Side-chain swaps in a nanobody against a bacterial DUF503 domain-containing protein

Target, a bacterial DUF503 domain-containing protein: MRLLVAGIRAELRITGAQSLKEKRHVVKSVISALASRDGIGVSEIDHQNLWQRSTLGVAVVASHPQRLEQLVNEVDALLHSRQALDLLSFEILYLDDDQ

Starting nanobody, numbered sequentially along the chain: QVQLQESGGGLVMTGGSLRLSCAVSGRTKNVHLYAWFRQAPGKEREFVSGMIGFNGRTYSADSVKDRFTISRDKTKNTVYLQMNSLKPEDTAVYYCAAAKIVTYDGISLPSNYDYWGQGTQVTVSS

Predicted structure:
């Protein structure tokens, strides 16, 4: 039984937002969708006051390598599925309990 | 920390095929973006094809998308470029490149790649 954790930094552009209120609605929807999945934690970690940018920090946790990879792929797929945003970049950092 | 070594280049006639290989070694845990670039004499390095290891998405320049296929053997940690229907304008040094950050908005930009091989020459004769 292992503790497997990956951190994800996702850079987003919110397309078409014409106010901070519109941007926050889109971001809250994405966060809610991600957070509804077992093993996923998410927060906006930068660009909170920009209409067309957001940086999401995501933590995924699993006990098996296959499940961890599945969760990473699910985060990537969910972000790609949203018409109101573009996924600009995706950085994955693994935490390993024995390096 | 990450080493890339290309092989498989050579001389081929127009209409022929070659398969390039790129062996990826070293500290590869966080490497997720792989690509091929090429550079003809007197020209800038240009994107050929790229792929993302964890989701399998591939991307190709329009000039090669129906002739060249990028793939990866995860067990051997080797990236391939299958080149079919070769033309003289495909003559170039081909470079393997890799990156930790998957830059969806800049896959074709050489500056977004952290690691580079030394290149392998492909020459397509008439």

All structures described here, and every gain, loss or lack of change, were computed rather than measured.

The first variant combined K29F in CDR1 with T103Y and D105F in CDR3, and it scored above the starting design. Y103 rested against target S89, which threonine had only grazed. F105 lay against target D86 and L88, although the backbone hydrogen bond between D105 and L88 was no longer seen. F29 gave up lysine's salt bridge to target D96 and most of its contact with Y94. Replacing an aspartate near the acidic D86 with a ring plausibly helped, but no single swap could be credited. All three were carried forward in the current lead.

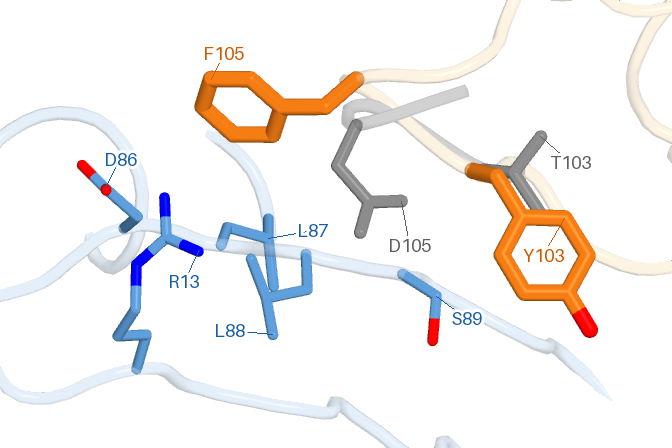
D105F and T103Y near target R13, D86, L87, L88 and S89, with old side chains in gray, new ones in orange and target residues in blue. Here and below, any dashes link polar atoms that lie close in one sampled model; the description keeps to bonds found in a majority of the models.

With Y104N in CDR3, the variant was predicted to bind far worse than the current lead. Y104 had hydrogen-bonded to target D76, leaned on H80, L87 and F90, and paired its backbone with L88, so engaging both helix and strand. The asparagine variant could not be placed reliably on the target. A short amide probably could not fill the ring's space or reach D76.

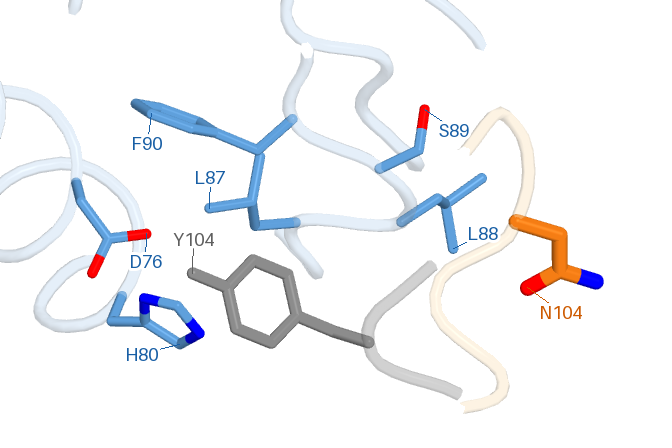
Y104N laid onto the earlier design's pose, with target D76, H80, L87, L88 and F90.

F105M gave a poorer predicted binder. Methionine stayed against target D86 but lost phenylalanine's contact with L88, suggesting that a flexible chain covered this stretch of strand less well than a flat ring.

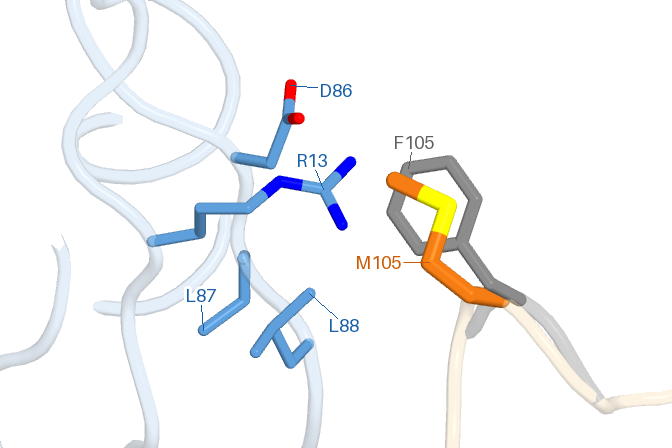
F105M beside target R13, D86, L87 and L88.

After Y103Q, the variant scored about level with the current lead. Glutamine only brushed target L88 and S89, whereas tyrosine had sat against S89. That contact therefore seemed to add little by itself, and Y103 was retained.

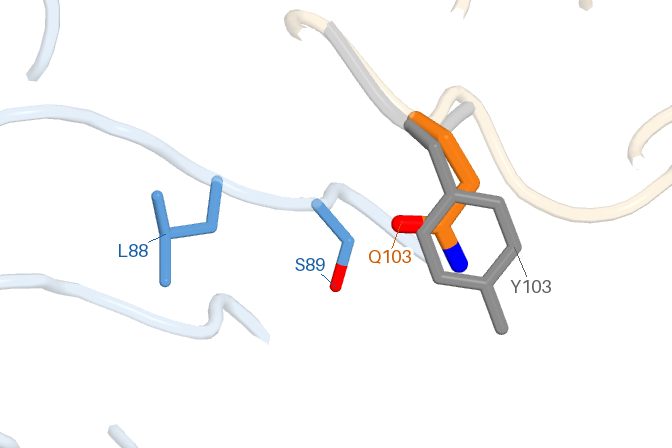
Y103Q beside target L88 and S89.

The Y104L swap made the modelled interface deteriorate sharply. No dependable binding arrangement emerged to replace the one in which tyrosine met target D76, H80, L87 and F90. Leucine is hydrophobic but has neither a ring nor a hydroxyl, so nonpolar character alone appeared insufficient here.

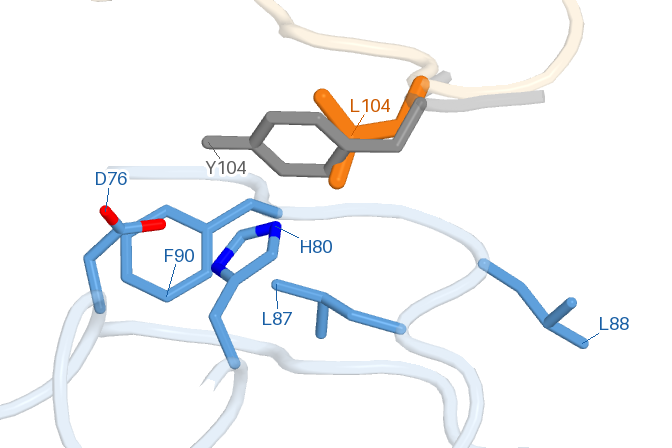
Y104L among target D76, H80, L87, L88 and F90.

Y103L scored below the current lead. Leucine lay against target S89 just as tyrosine had, so the contacts did not explain the drop. Since glutamine had been tolerated, a purely nonpolar, branched side chain may have been less suited to this spot beside a serine.

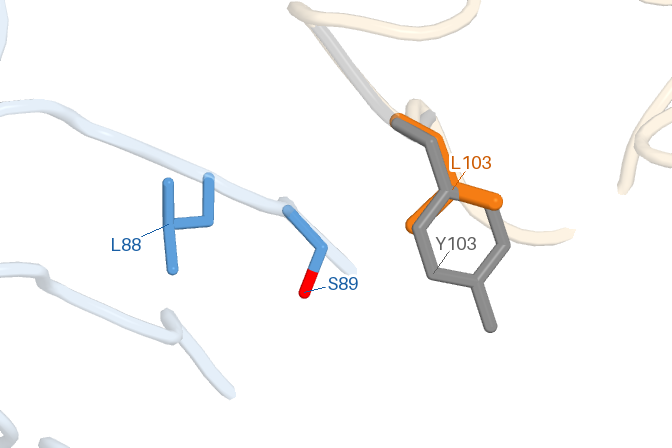
Y103L next to target L88 and S89.

G53S, in CDR2, left predicted binding essentially unchanged. Glycine and serine each made only glancing contact with target E69, and the added hydroxyl found no evident partner on the target. The current lead kept its glycine.

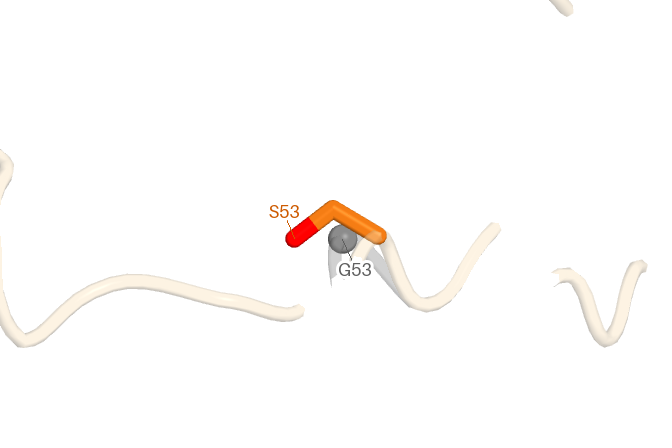
G53S, with no target residue close enough to be drawn.

The F105L variant was a much poorer predicted binder. Phenylalanine had covered target D86 and L88, but leucine merely skimmed R13 and L88. Together with the milder loss for methionine, which still reached D86, this suggested that the position needed reach and a broad face as well as hydrophobicity.

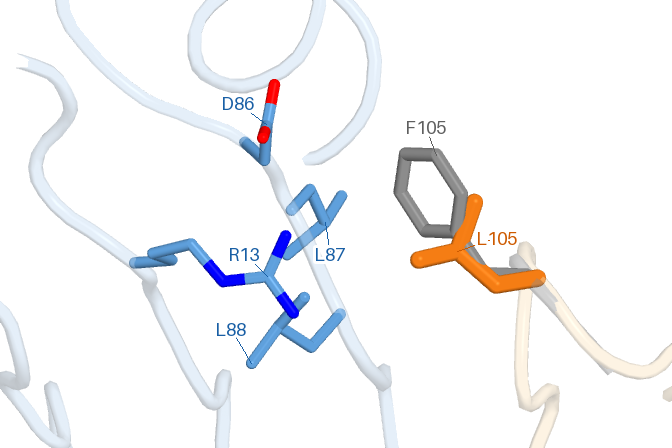
F105L near target R13, D86, L87 and L88.

With H32F in CDR1, the modelled interface deteriorated. Both rings lay against target I92 and Y94, but histidine also hydrogen-bonded to the I92 backbone in the model of the current lead. Phenylalanine has no polar ring atom to make that bond, which may account for the loss.

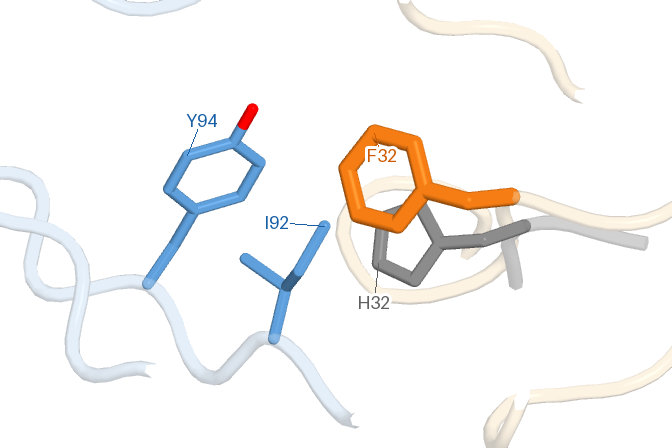
H32F beside target I92 and Y94.

N30L, also in CDR1, was predicted to bind better. Asparagine had touched target L93, whereas leucine made no consistent contact with the target, so the contacts offered no explanation for the gain. An effect on the shape of the loop was one possibility. This variant became the current lead.

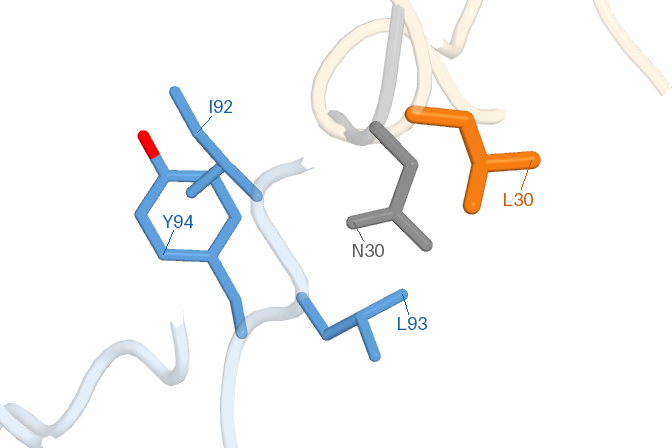
N30L near target I92, L93 and Y94.

Making the F54E swap in CDR2 put the variant far below the current lead. F54 had nestled between E69, V72, N73 and D76 of the target's helix and F90 and I92 of its strand. With glutamate, the position of the nanobody became uncertain. The swap probably cost twice, by removing a ring from a partly hydrophobic site and by bringing negative charge close to E69 and D76.

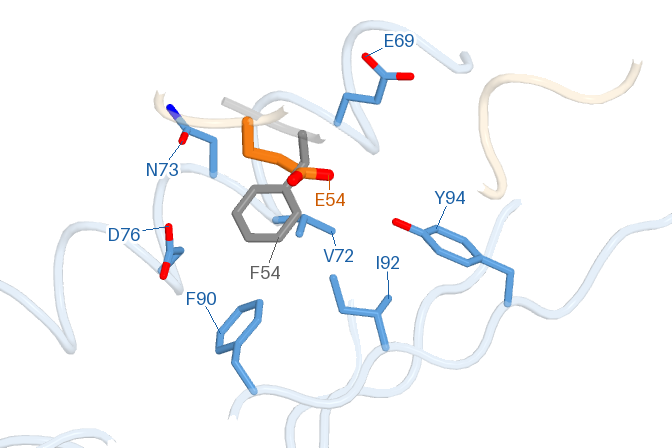
F54E among target E69, V72, N73, D76, F90 and I92.

The modelled interface improved with I52V in CDR2. Neither isoleucine nor valine touched the target consistently. Elsewhere, binder R57 came to rest against target H80, while binder F54 lost its contact with target N73. The smaller side chain may thus have acted indirectly, letting the loop settle differently. V52 was carried forward in the current lead.

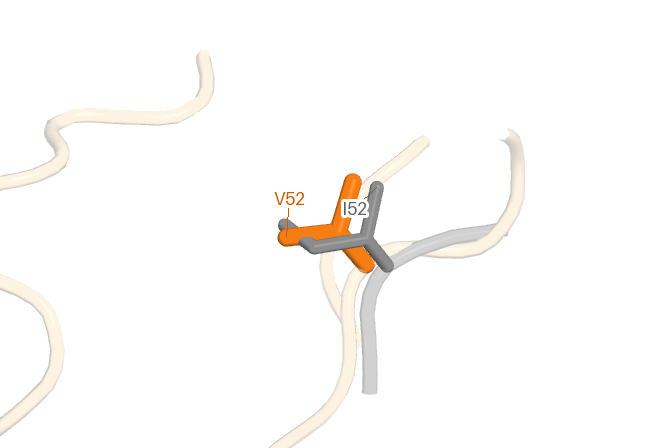
I52V, with no target residue near enough to be shown.

The variant carrying I101S in CDR3 was predicted to bind much worse. Serine still touched target E91, as isoleucine had, and binder F54 gained a backbone hydrogen bond to target N73, so no lost contact accounted for the result. Isoleucine's nonpolar bulk may have covered the hydrocarbon part of E91 or supported CDR3 in a way that a small polar residue could not.

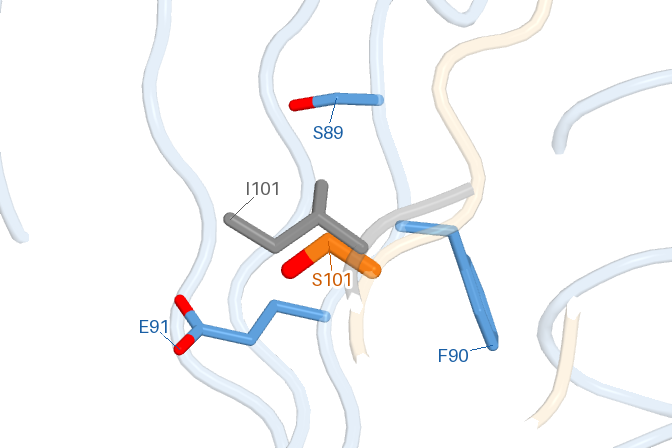
I101S beside target S89, F90 and E91.

H32N, Y103N and F105G together yielded a far poorer predicted binder. N32 hydrogen-bonded to the backbone of target I92 and stayed against that residue, but lost histidine's contact with Y94. N103 only grazed target L88 and S89. G105 kept just a faint touch on L88, where phenylalanine had spanned target D86, L87 and L88. Binder F54 regained target N73, and binder R57 left target H80. Removing F105 was a likely contributor given the earlier swaps there, although the effects could not be separated.

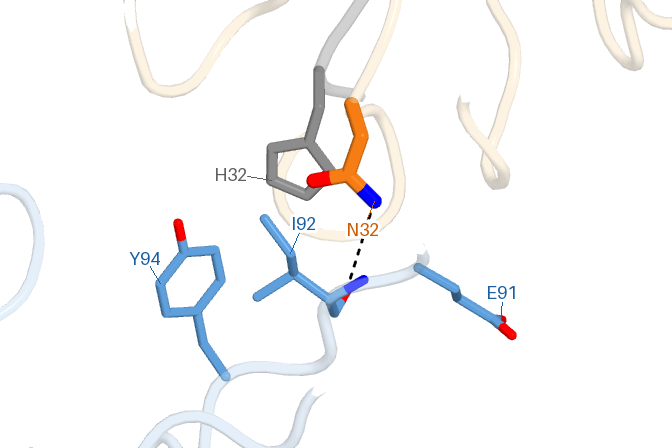
H32N beside target E91, I92 and Y94.

I101A scored below the current lead. Alanine remained against target E91, binder R27 gained a salt bridge to target D96, and binder F54 gained a backbone hydrogen bond to target N73. These additions evidently did not offset the smaller side chain. The loss was milder than with serine, consistent with a position that preferred both bulk and nonpolar character.

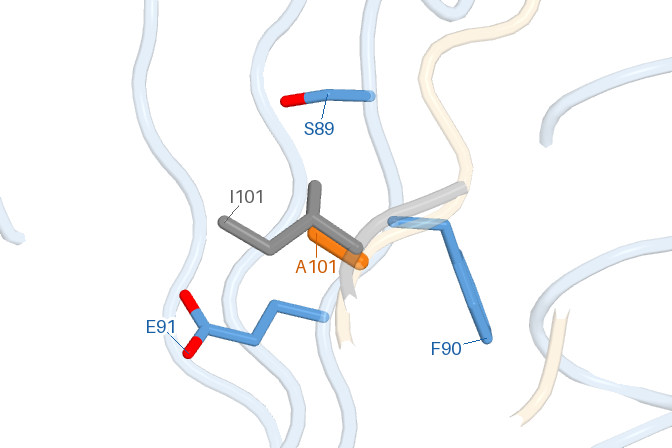
I101A next to target S89, F90 and E91.

With Y104H, the modelled interface deteriorated severely. Tyrosine had bonded to target D76 and to the L88 backbone while lying against H80 and L87, but the histidine variant had no trustworthy placement. Although aromatic and able to form hydrogen bonds, histidine is shorter and probably could not span the same site.

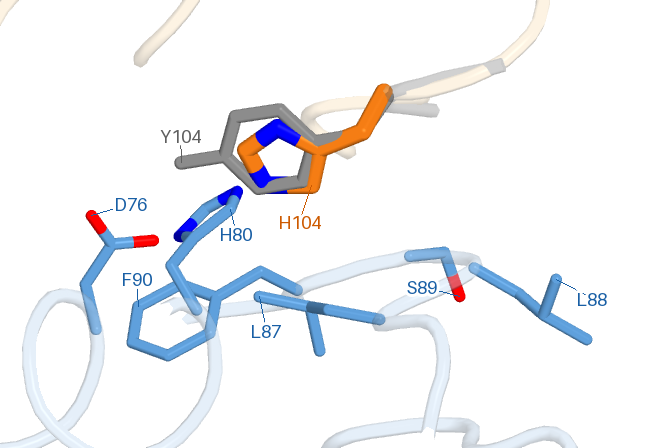
Y104H among target D76, H80, L87, L88 and F90.

The combination of H32Y, R57F and Y104W scored far below the current lead. The original residues had met target I92 and Y94 (binder H32), H80 (binder R57), and D76, H80, L87 and L88 (binder Y104). The new complex was too uncertain for its contacts to be read. Losing Y104 may have been enough, but tryptophan was not tested alone.

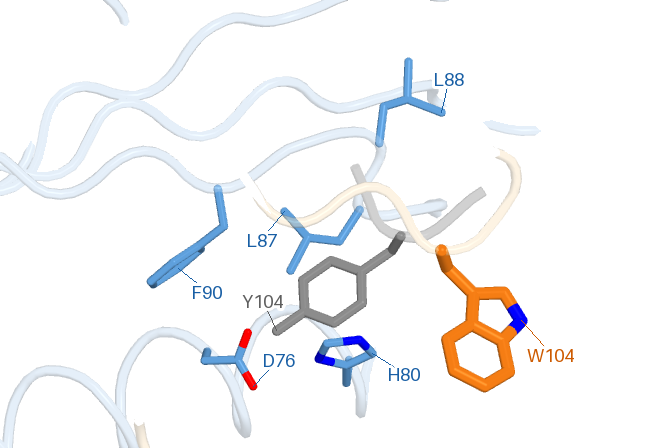
Y104W laid onto the earlier design's pose, with target D76, H80, L87, L88 and F90.

Y103L, now made in a current lead containing L30 and V52, was again predicted to bind worse. Leucine once more preserved the contact with target S89. The contacts still gave no reason for the penalty, but it held in both backgrounds.

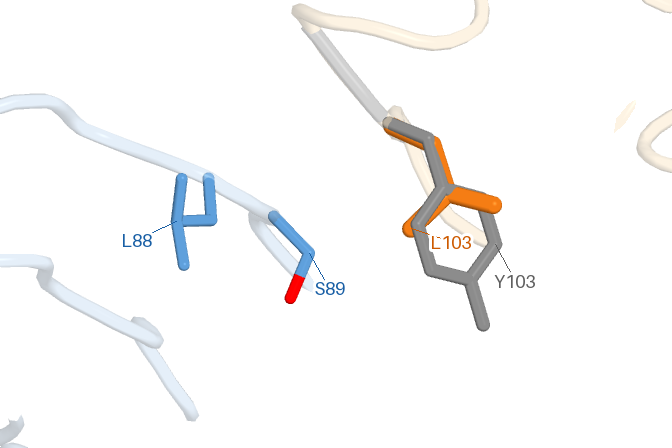
Y103L beside target L88 and S89.

A variant with N55T in CDR2 and Y104D and F105K in CDR3 was a much poorer predicted binder. It could not be positioned on the target with any certainty. The swaps removed both side chains that had hydrogen-bonded to target D76, N55 and Y104, along with the ring covering target D86, L87 and L88. Aspartate at 104 might also have repelled D76, though no swap could be blamed individually.

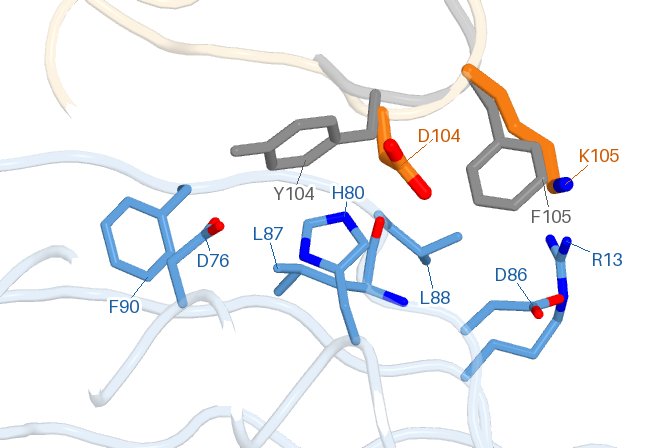
Y104D and F105K laid onto the earlier design's pose, with target R13, D76, H80, D86, L87, L88 and F90.

The best design overall carried K29F, N30L, I52V, T103Y and D105F. It scored far above the starting nanobody, and its interface was modelled with confidence.

Final nanobody: QVQLQESGGGLVMTGGSLRLSCAVSGRTFLVHLYAWFRQAPGKEREFVSGMVGFNGRTYSADSVKDRFTISRDKTKNTVYLQMNSLKPEDTAVYYCAAAKIVYYFGISLPSNYDYWGQGTQVTVSS

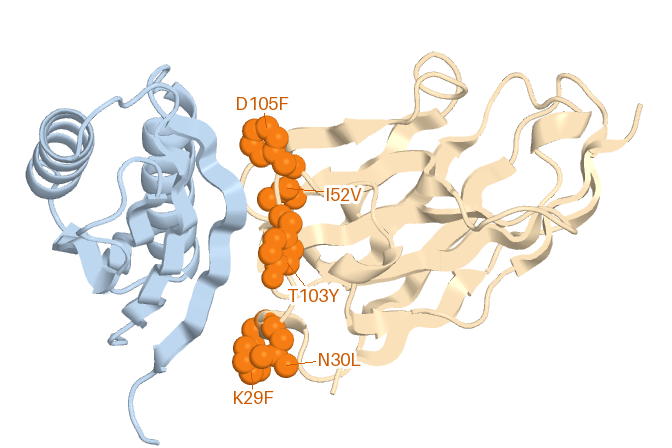
The whole final complex, with the target in pale blue, the binder in pale orange and side chains that differ from the start as orange spheres.

Overall, the predictions favored a binder that followed the target's strand from D86 to Y94 and placed aromatic rings between that strand and the neighboring helix. Binder Y104 was central, hydrogen-bonding to target D76 and lying against H80 and L87, while the backbones of binder V102 and Y104 paired with target F90 and L88. Binder F54 supplied a ring against target V72, D76, F90 and I92, and binder F105 another across target D86 to L88. Position 101 favored a bulky nonpolar residue beside target E91, and position 32 favored histidine over phenylalanine against target I92 and Y94. Position 103 accepted tyrosine or glutamine beside target S89. Binder N55, R57 and K74 met target D76, H80 and E69, respectively, but none was tested alone.

The predictions disfavored every tested replacement of binder Y104, a negative charge at 54, aliphatic side chains at 105, small residues at 101 and leucine at 103. They favored leucine at 30 and valine at 52 although neither made lasting contact with the target, so loop residues beside the interface also merited attention.